Client: The target is an alpha-L-arabinofuranosidase C-terminal domain-containing protein from an unclassified Microbacterium.

Target sequence: MQSARFGDVSAVNAVVTTDDDGTSVFFVNRSVSDAAELVIDLRELDAASLAVVESWMITDADYRVANPDRVRQQSLEVIRQGDELRVSLPAVSWAVIRLTA

Starting minibinder: GEEEFKEEIKKQFYPMVKEIIVILIKAYKKSKRETKNIPIRITKFDKGGKEREIVRERPVKVYRTSDPEEREEAMKEIESTLMDFAEVALEAL

Structure prediction before any mutation:
């Protein structure tokens, strides 16, 4: 755990894409036990003038359930505070946020 | 075994990843050739929901989907994040 202070930063990975319509952010939280709170600086993404138009995640927090749909898209709450987005990723999750004009 | 389960997960998610990439990557005639590392702050929570440690900002590469080579790299990186999710989901079982 102590050596993982810098390794636990890598439990979350992100990829950002831009196009002429906006910006998308894709995330994974590889932690099996810890949620991760992400703060995204929209000014650094040149996206402060854009609005969130899509946000969702997939997670399998209850893998003990014998359910063919246990991996499904779920709502992802995204909170905007000024030029920052705040997003909480549960343990074992993958998420998408799309911002456009 | 594990290999078969990984392949099943890929079959379930690969069409979704491909569709997401295609929908979010549109034909784009204007090129933004800049590549930036953008800090994204990551905060860990313990089981009680309390902030345990403020994780340092992590630079994240921004891909321009108007550039075919950058688009291809972004698709691979996005697929990798989805495969990371699948691997962890397998281990959590």
């Amino acid at each position: 755990m102590q050596s993982a202070r810098f390794g636990d930063v890598s439990a979350v990975n992100a990829v950002v894409t831009t196009d002429d319509d906006g910006t998308s952010v894709f995330f994974v939280n590889r932690s099996v036990s810890d949620a991760a709170e992400l703060v995204i600086d929209l000014r650094e993404l040149d996206a402060a003038s854009l609005a969130v138009v899509e946000s969702w995640m997939i997670t399998d927090a209850d893998y003990r359930v014998a359910n063919p749909d246990r991996v499904r898209q779920q709502s992802l709450e995204v909170i905007r505070q000024g030029d920052e987005l705040r997003v909480s990723l549960p343990a074992v999750s993958w998420a998408v946020i799309r911002l456009t004009a | 075994g594990e290999e078969e389960f990984k392949e099943e997960i890929k079959k379930q998610f690969y069409p979704m990843v491909k569709e997401i990439i295609v929908i979010l990557i549109k034909a784009y005639k204007k090129s933004k050739r800049e590549t930036k590392n953008i800090p994204i702050r990551i905060t860990k929570f313990d089981k009680g929901g309390k902030e345990r440690e403020i994780v340092r900002e992590r630079p994240v590469k921004v891909y321009r989907t108007s550039d075919p080579e950058e688009r291809e790299e972004a698709m691979k990186e996005i697929e990798s994040t989805l495969m990371d999710f699948a691997e962890v989901a397998l281990e959590a079982l």

Consultant: All structures and binding outcomes here are computed, not measured.

Client: How do the binder mutations K26L, R41H, V62A and F85E alter recognition of the target?

Consultant: Predicted recognition worsens sharply, with no reliable binding arrangement. In the reference, our starting design, helical Phe85 nestles among the target's Ile58, Val92 and Trp94. A charge probably suits that greasy patch poorly, though the other mutations may contribute.

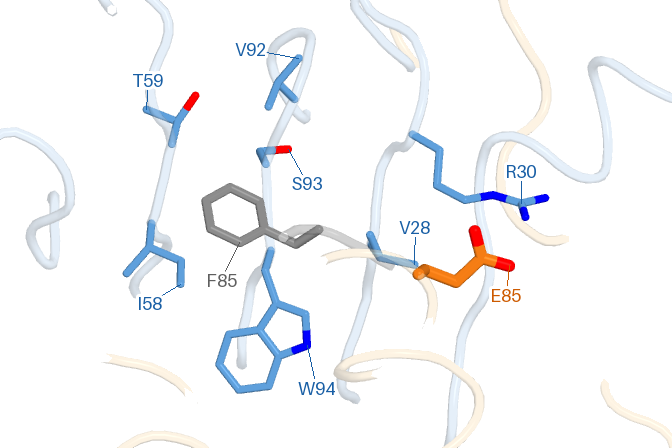
F85E overlaid on the reference pose near target Ile58, Val92 and Trp94, with old side chains gray, new ones orange and target residues blue. Here and below, any dashes link polar atoms that lie close in one sampled model; the text goes by what most predictions agree on, which may be fewer bonds.

Client: Where does the I20N, F45L, R52A, T81D mutant stand against the reference?

Consultant: About level in predicted binding. On the second helix, Asp81 trades threonine's hydrogen bond to target Trp94 for one to Asn13, which may compensate. Leu45 keeps phenylalanine's contact with target Glu37.

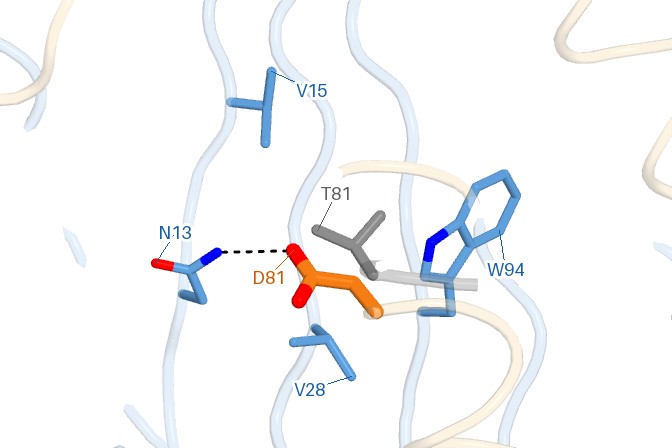
T81D with target Asn13, Val28 and Trp94.

Client: Is the A27V, R41H, I78Y, L93R mutant a weaker or stronger partner?

Consultant: Much weaker, the prediction suggests, and its placement is uncertain. Ile78 lay against target Val15 and Phe26, where tyrosine may be too bulky. Terminal Leu93 touched target Tyr63, and Arg41 formed a salt bridge with target Glu84, so there are several suspects.

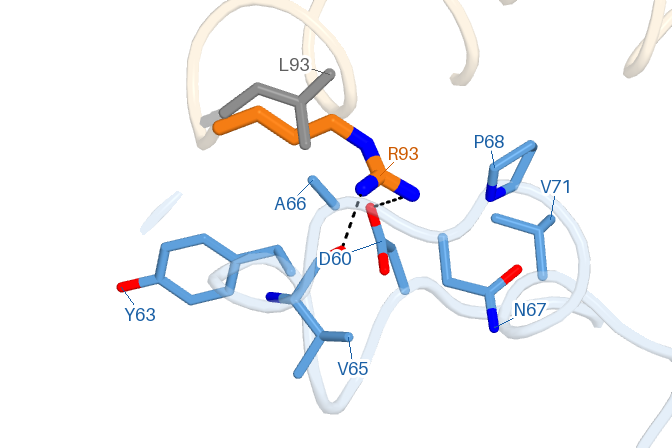
L93R with target Asp60, Tyr63 and Pro68.

Client: What do I38L, R52K, V62A and E77Y do to recognition?

Consultant: Predicted recognition is essentially unchanged. On the binder's strands, Leu38 exchanges target Glu44 for Val16 and Ile40, while the smaller Ala62 loses Thr18. Lys52 gains a salt bridge to target Asp34. Gains and losses may cancel.

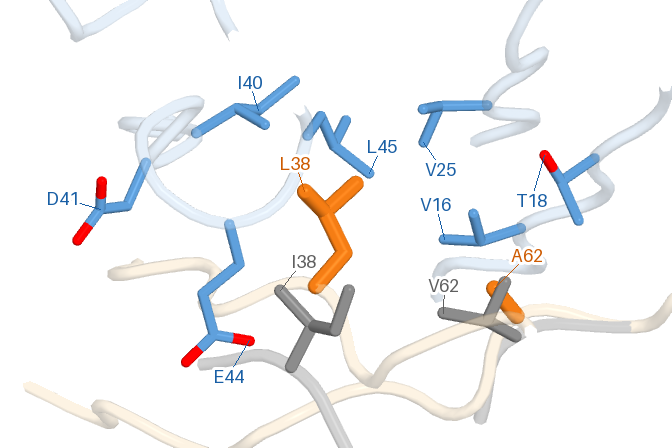
I38L and V62A with target Val16, Thr18, Ile40 and Leu45.

Client: Where does M16F with L24P stand?

Consultant: Ahead in predicted binding, so it becomes the reference. Phe16, on the first helix, keeps methionine's contact with target Trp56, perhaps benefiting from a broad aromatic face. Loop residue 24 moves from target Arg98 to Asp19 and Asp21, and binder Val17 gains target Phe26. Either mutation could be responsible.

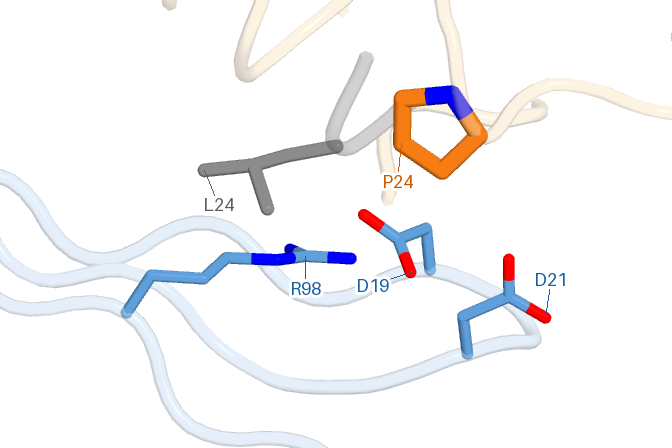
L24P with target Asp19, Asp21 and Arg98, the old binder overlaid on the new pose.

Client: Do I21Y, R41V, T43K and L82F make a weaker or stronger partner?

Consultant: Weaker, as modelled. Tyr21 loses isoleucine's contacts with target Thr17 and Phe26. On the first strand, positions 41 and 43 keep their backbone hydrogen bonds, but Val41 gives up the packing against target Val39 and the bridge to Glu84. Backbone pairing alone seems insufficient.

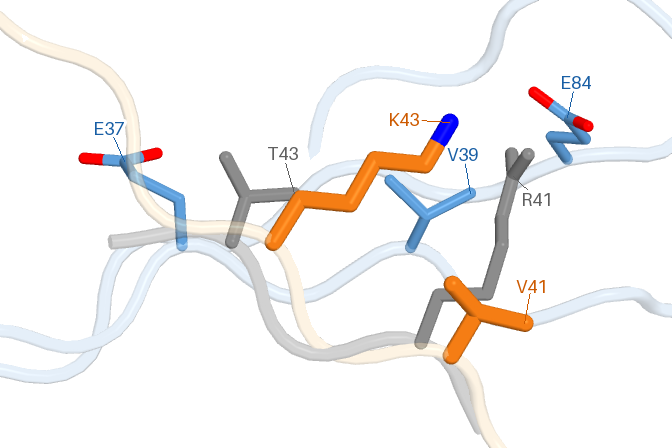
R41V and T43K with target Glu37, Val39 and Glu84.

Client: How do Q12G, F13Y, I25F and R41L affect recognition?

Consultant: Predicted recognition worsens, and the binder shifts. Tyr13 keeps phenylalanine's partners, target Trp56, Ile58 and Val71, but Leu41 cannot form a salt bridge. Gly12 may also loosen the first helix, whose Ile21 loses its target contacts.

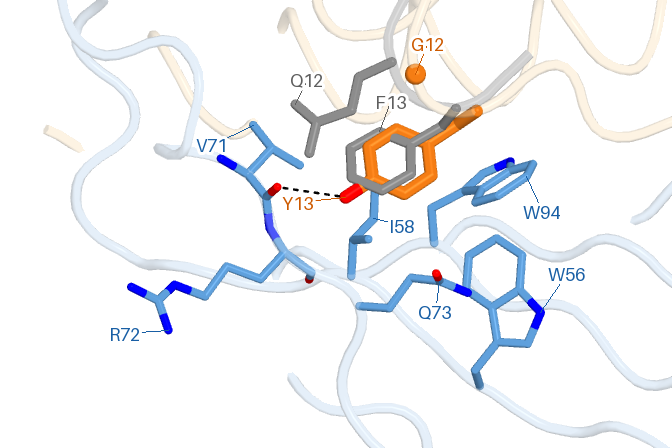
F13Y and Q12G with target Trp56, Ile58 and Val71.

Client: Where does K29R with A74H stand?

Consultant: Far behind in the prediction, with no dependable placement. Loop Lys29 paired with target Asp20, and arginine preserves that charge. Helical Ala74 only grazed target Val15 and Thr17, so histidine may lack room, but that is a guess.

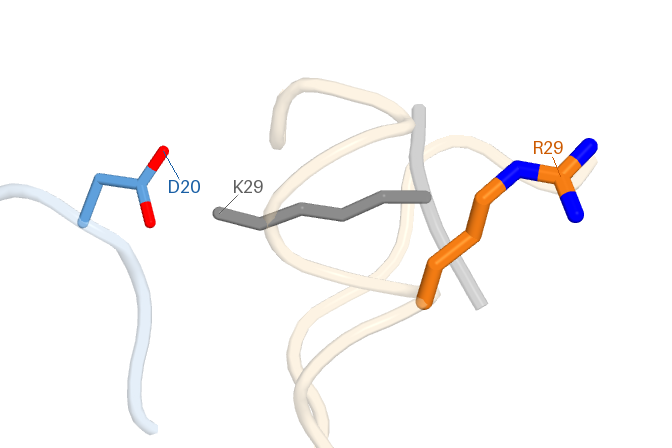
K29R overlaid on the reference pose beside target Asp20.

Client: Is the V17L, T65E mutant weaker or stronger?

Consultant: Weaker, by prediction. Leu17 retains target Phe26 and Trp94. Loop Glu65 swaps one of threonine's hydrogen bonds to target Thr18 for one to Thr17, and brings negative charge near Asp19, where repulsion is plausible.

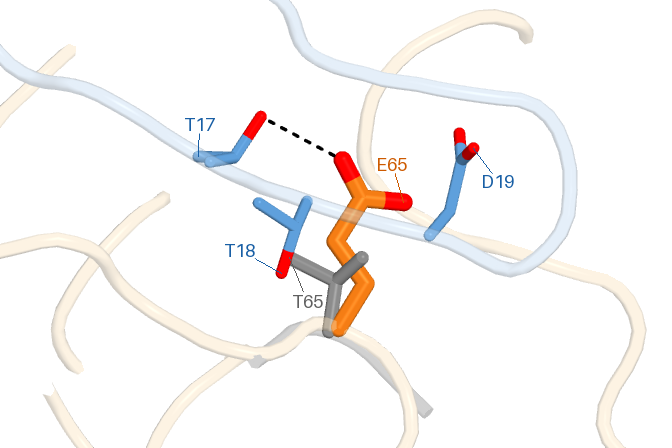
T65E with target Thr17, Thr18 and Asp19.

Client: How does recognition respond to F16Q, P39E, K44N and S66N?

Consultant: It is predicted to stay about the same. Asn44 loses lysine's salt bridge to target Asp8, while Asn66 gains a hydrogen bond to Asp20. Gln16 still touches target Trp56, so an aromatic ring there seems optional.

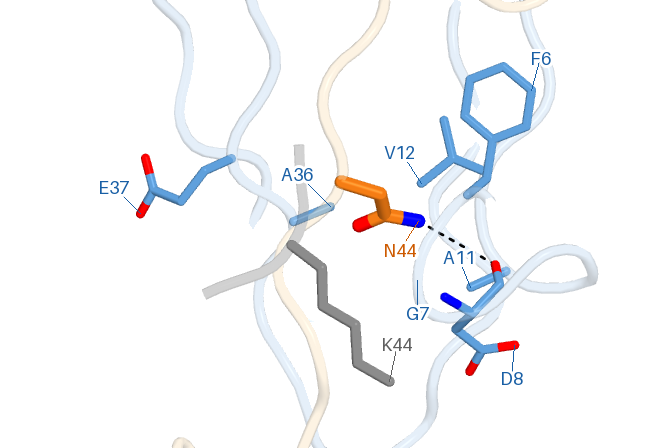
K44N with target Asp8, Ala36 and Glu37, the old binder overlaid on the new pose.

Client: Where does F85L with A92W stand?

Consultant: Far behind in modelled binding. Leu85 keeps much of phenylalanine's patch but loses target Thr59 and Val71, and may fill it less well. Trp92 leans on target Val32 and Tyr63, which alanine only brushed. Its bulk could also disturb the fit, since first-helix contacts with target Phe26 vanish.

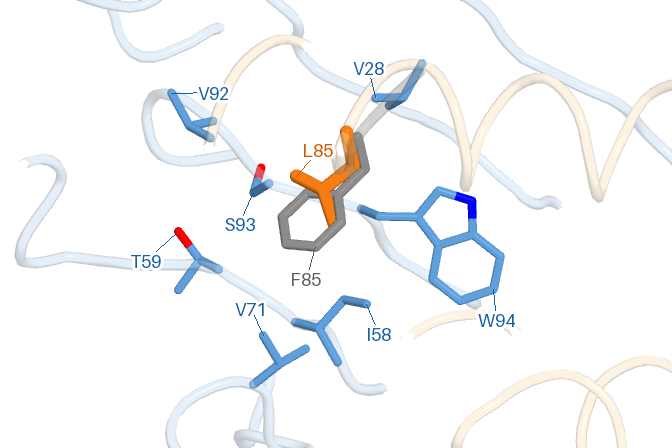
F85L with target Ile58, Thr59, Val71 and Trp94.

Client: Do I21L, K29L, K44R and E77I give a weaker or stronger partner?

Consultant: A weaker one is expected. Leu21 and Ile77 keep their predecessors' contacts, but both lysines' salt bridges, to target Asp20 and Asp8, disappear, which may explain the decline. Arg44 fails to hold Asp8 despite keeping the charge.

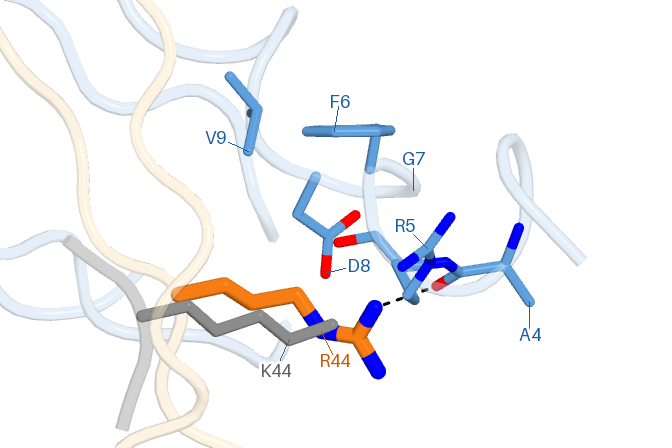
K44R with target Gly7, Asp8 and Val9.

Client: What happens to recognition with R41I and D84W?

Consultant: Predicted recognition worsens greatly. Ile41 loses both the backbone bond to target Val39 and the bridge to Glu84, suggesting a loosened strand. Helical Trp84 still touches target Arg30, but without aspartate's complementary charge.

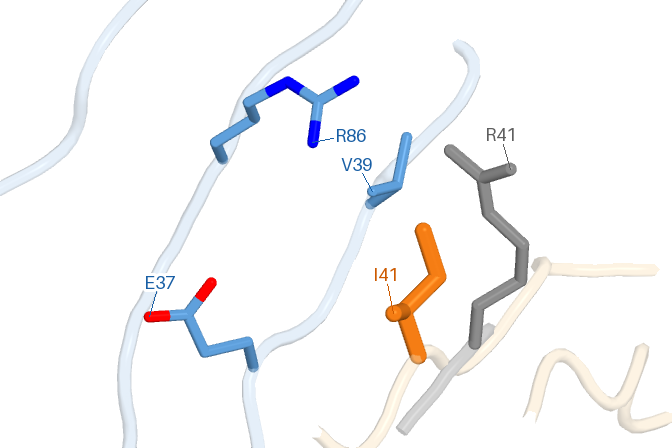
R41I with target Glu37, Val39 and Arg86, the old binder overlaid on the new pose.

Client: Where does I9G with I78A stand?

Consultant: Far behind by prediction, with no trustworthy arrangement. Ile9 covered target Val71, and Ile78 covered Val15 and Phe26. Shrinking both probably strips hydrophobic contact from both helices, and glycine may destabilise the first.

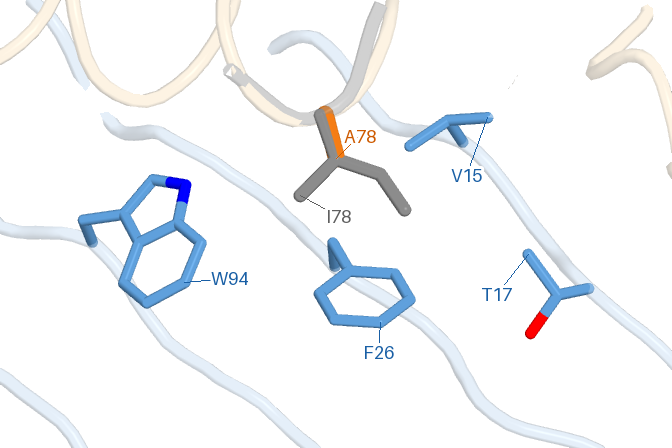
I78A with target Val15, Thr17, Phe26 and Trp94.

Client: Is the V17Y, K44H, R58I, V88E mutant weaker or stronger?

Consultant: Much weaker, as computed. Tyr17 loses target Trp94, His44 loses the Asp8 bridge, and Ile58 on the second strand drops arginine's hydrogen bonds to Val12 and Asn13. Glu88 gains a salt bridge to target Arg30 but abandons Val92, apparently too little compensation.

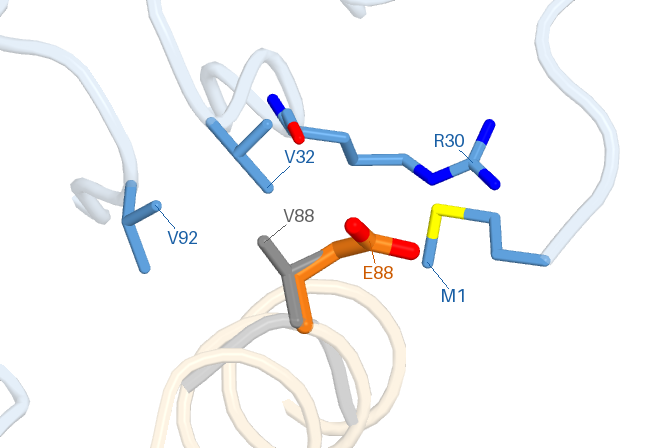
V88E with target Arg30, Val32 and Val92.

Client: How do F13I, P39N, F45I and A92R change recognition?

Consultant: Predicted recognition improves, making this the reference. Ile13 exchanges target Val71 for Trp94. Asn39, with the backbone NH that proline lacks, bonds to target Asp41's backbone, and Ile45 bonds to Ala35's, extending the strand pairing at both ends. Arg92 adds a salt bridge to target Asp60, although Arg41's bridge disappears. No single mutation can take the credit.

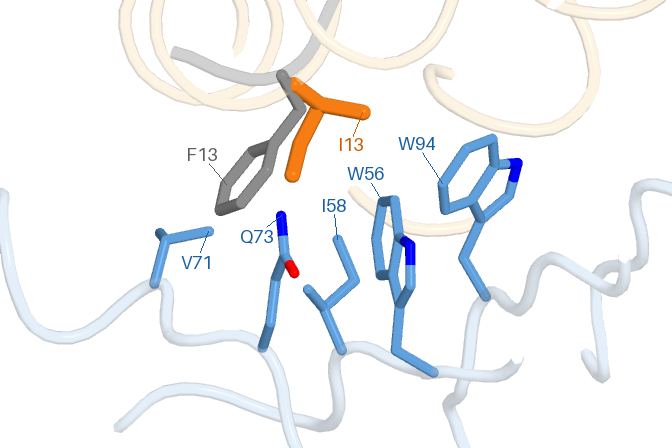
F13I with target Trp56, Ile58, Val71 and Trp94.

Client: Where does R64N with S66K stand?

Consultant: Behind in predicted binding. Position 64 only skims target Thr18 before and after, and loop Lys66 gains a salt bridge to Asp20. The contacts do not explain the decline.

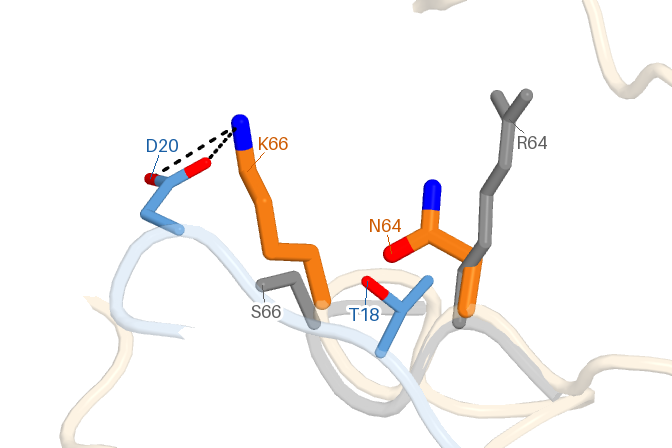
S66K and R64N with target Thr18 and Asp20.

Client: Which design is best overall?

Consultant: The one carrying M16F, L24P, F13I, P39N, F45I and A92R, with a confidently modelled interface and far better predicted binding than the start.

Final sequence: GEEEFKEEIKKQIYPFVKEIIVIPIKAYKKSKRETKNINIRITKIDKGGKEREIVRERPVKVYRTSDPEEREEAMKEIESTLMDFAEVALERL

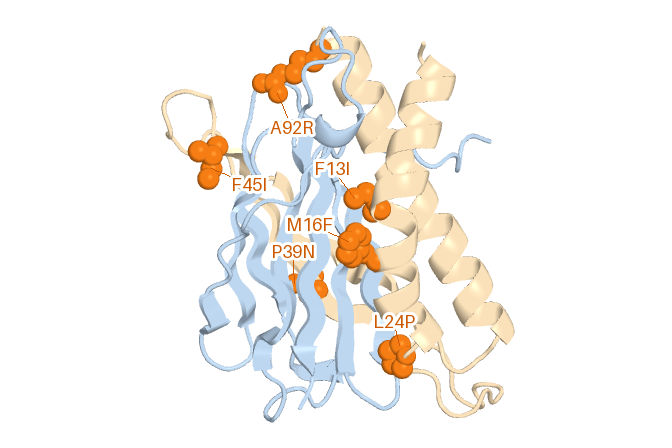
The final complex, target pale blue and binder pale orange, with side chains that differ from the start as orange spheres.

Client: What does this target want from a binder?

Consultant: The predictions favor backbone pairing along two target strands: binder residues 39 to 45 against Ala35 through Asp41, and binder Tyr63 and Thr65 against Val16 and Thr18. They also favor hydrophobic helix faces, with the binder's Phe85 and medium-sized aliphatic residues at 9, 13, 17, 21 and 78 covering target Phe26, Trp56, Ile58, Val71 and Trp94.

Around that core, the preferred design has Arg92 beside target Asp60, Arg58 bonding to target Asn13, and Arg41, whose replacements all appear in poorer mutants. Binder positions 16, 62 and 81 look more forgiving.

The predictions discourage replacing Phe85, greatly shrinking or enlarging the aliphatic residues, placing an acid near target Asp19, or counting on an extra salt bridge alone. Because mutations always come in groups, each single-position preference remains an inference.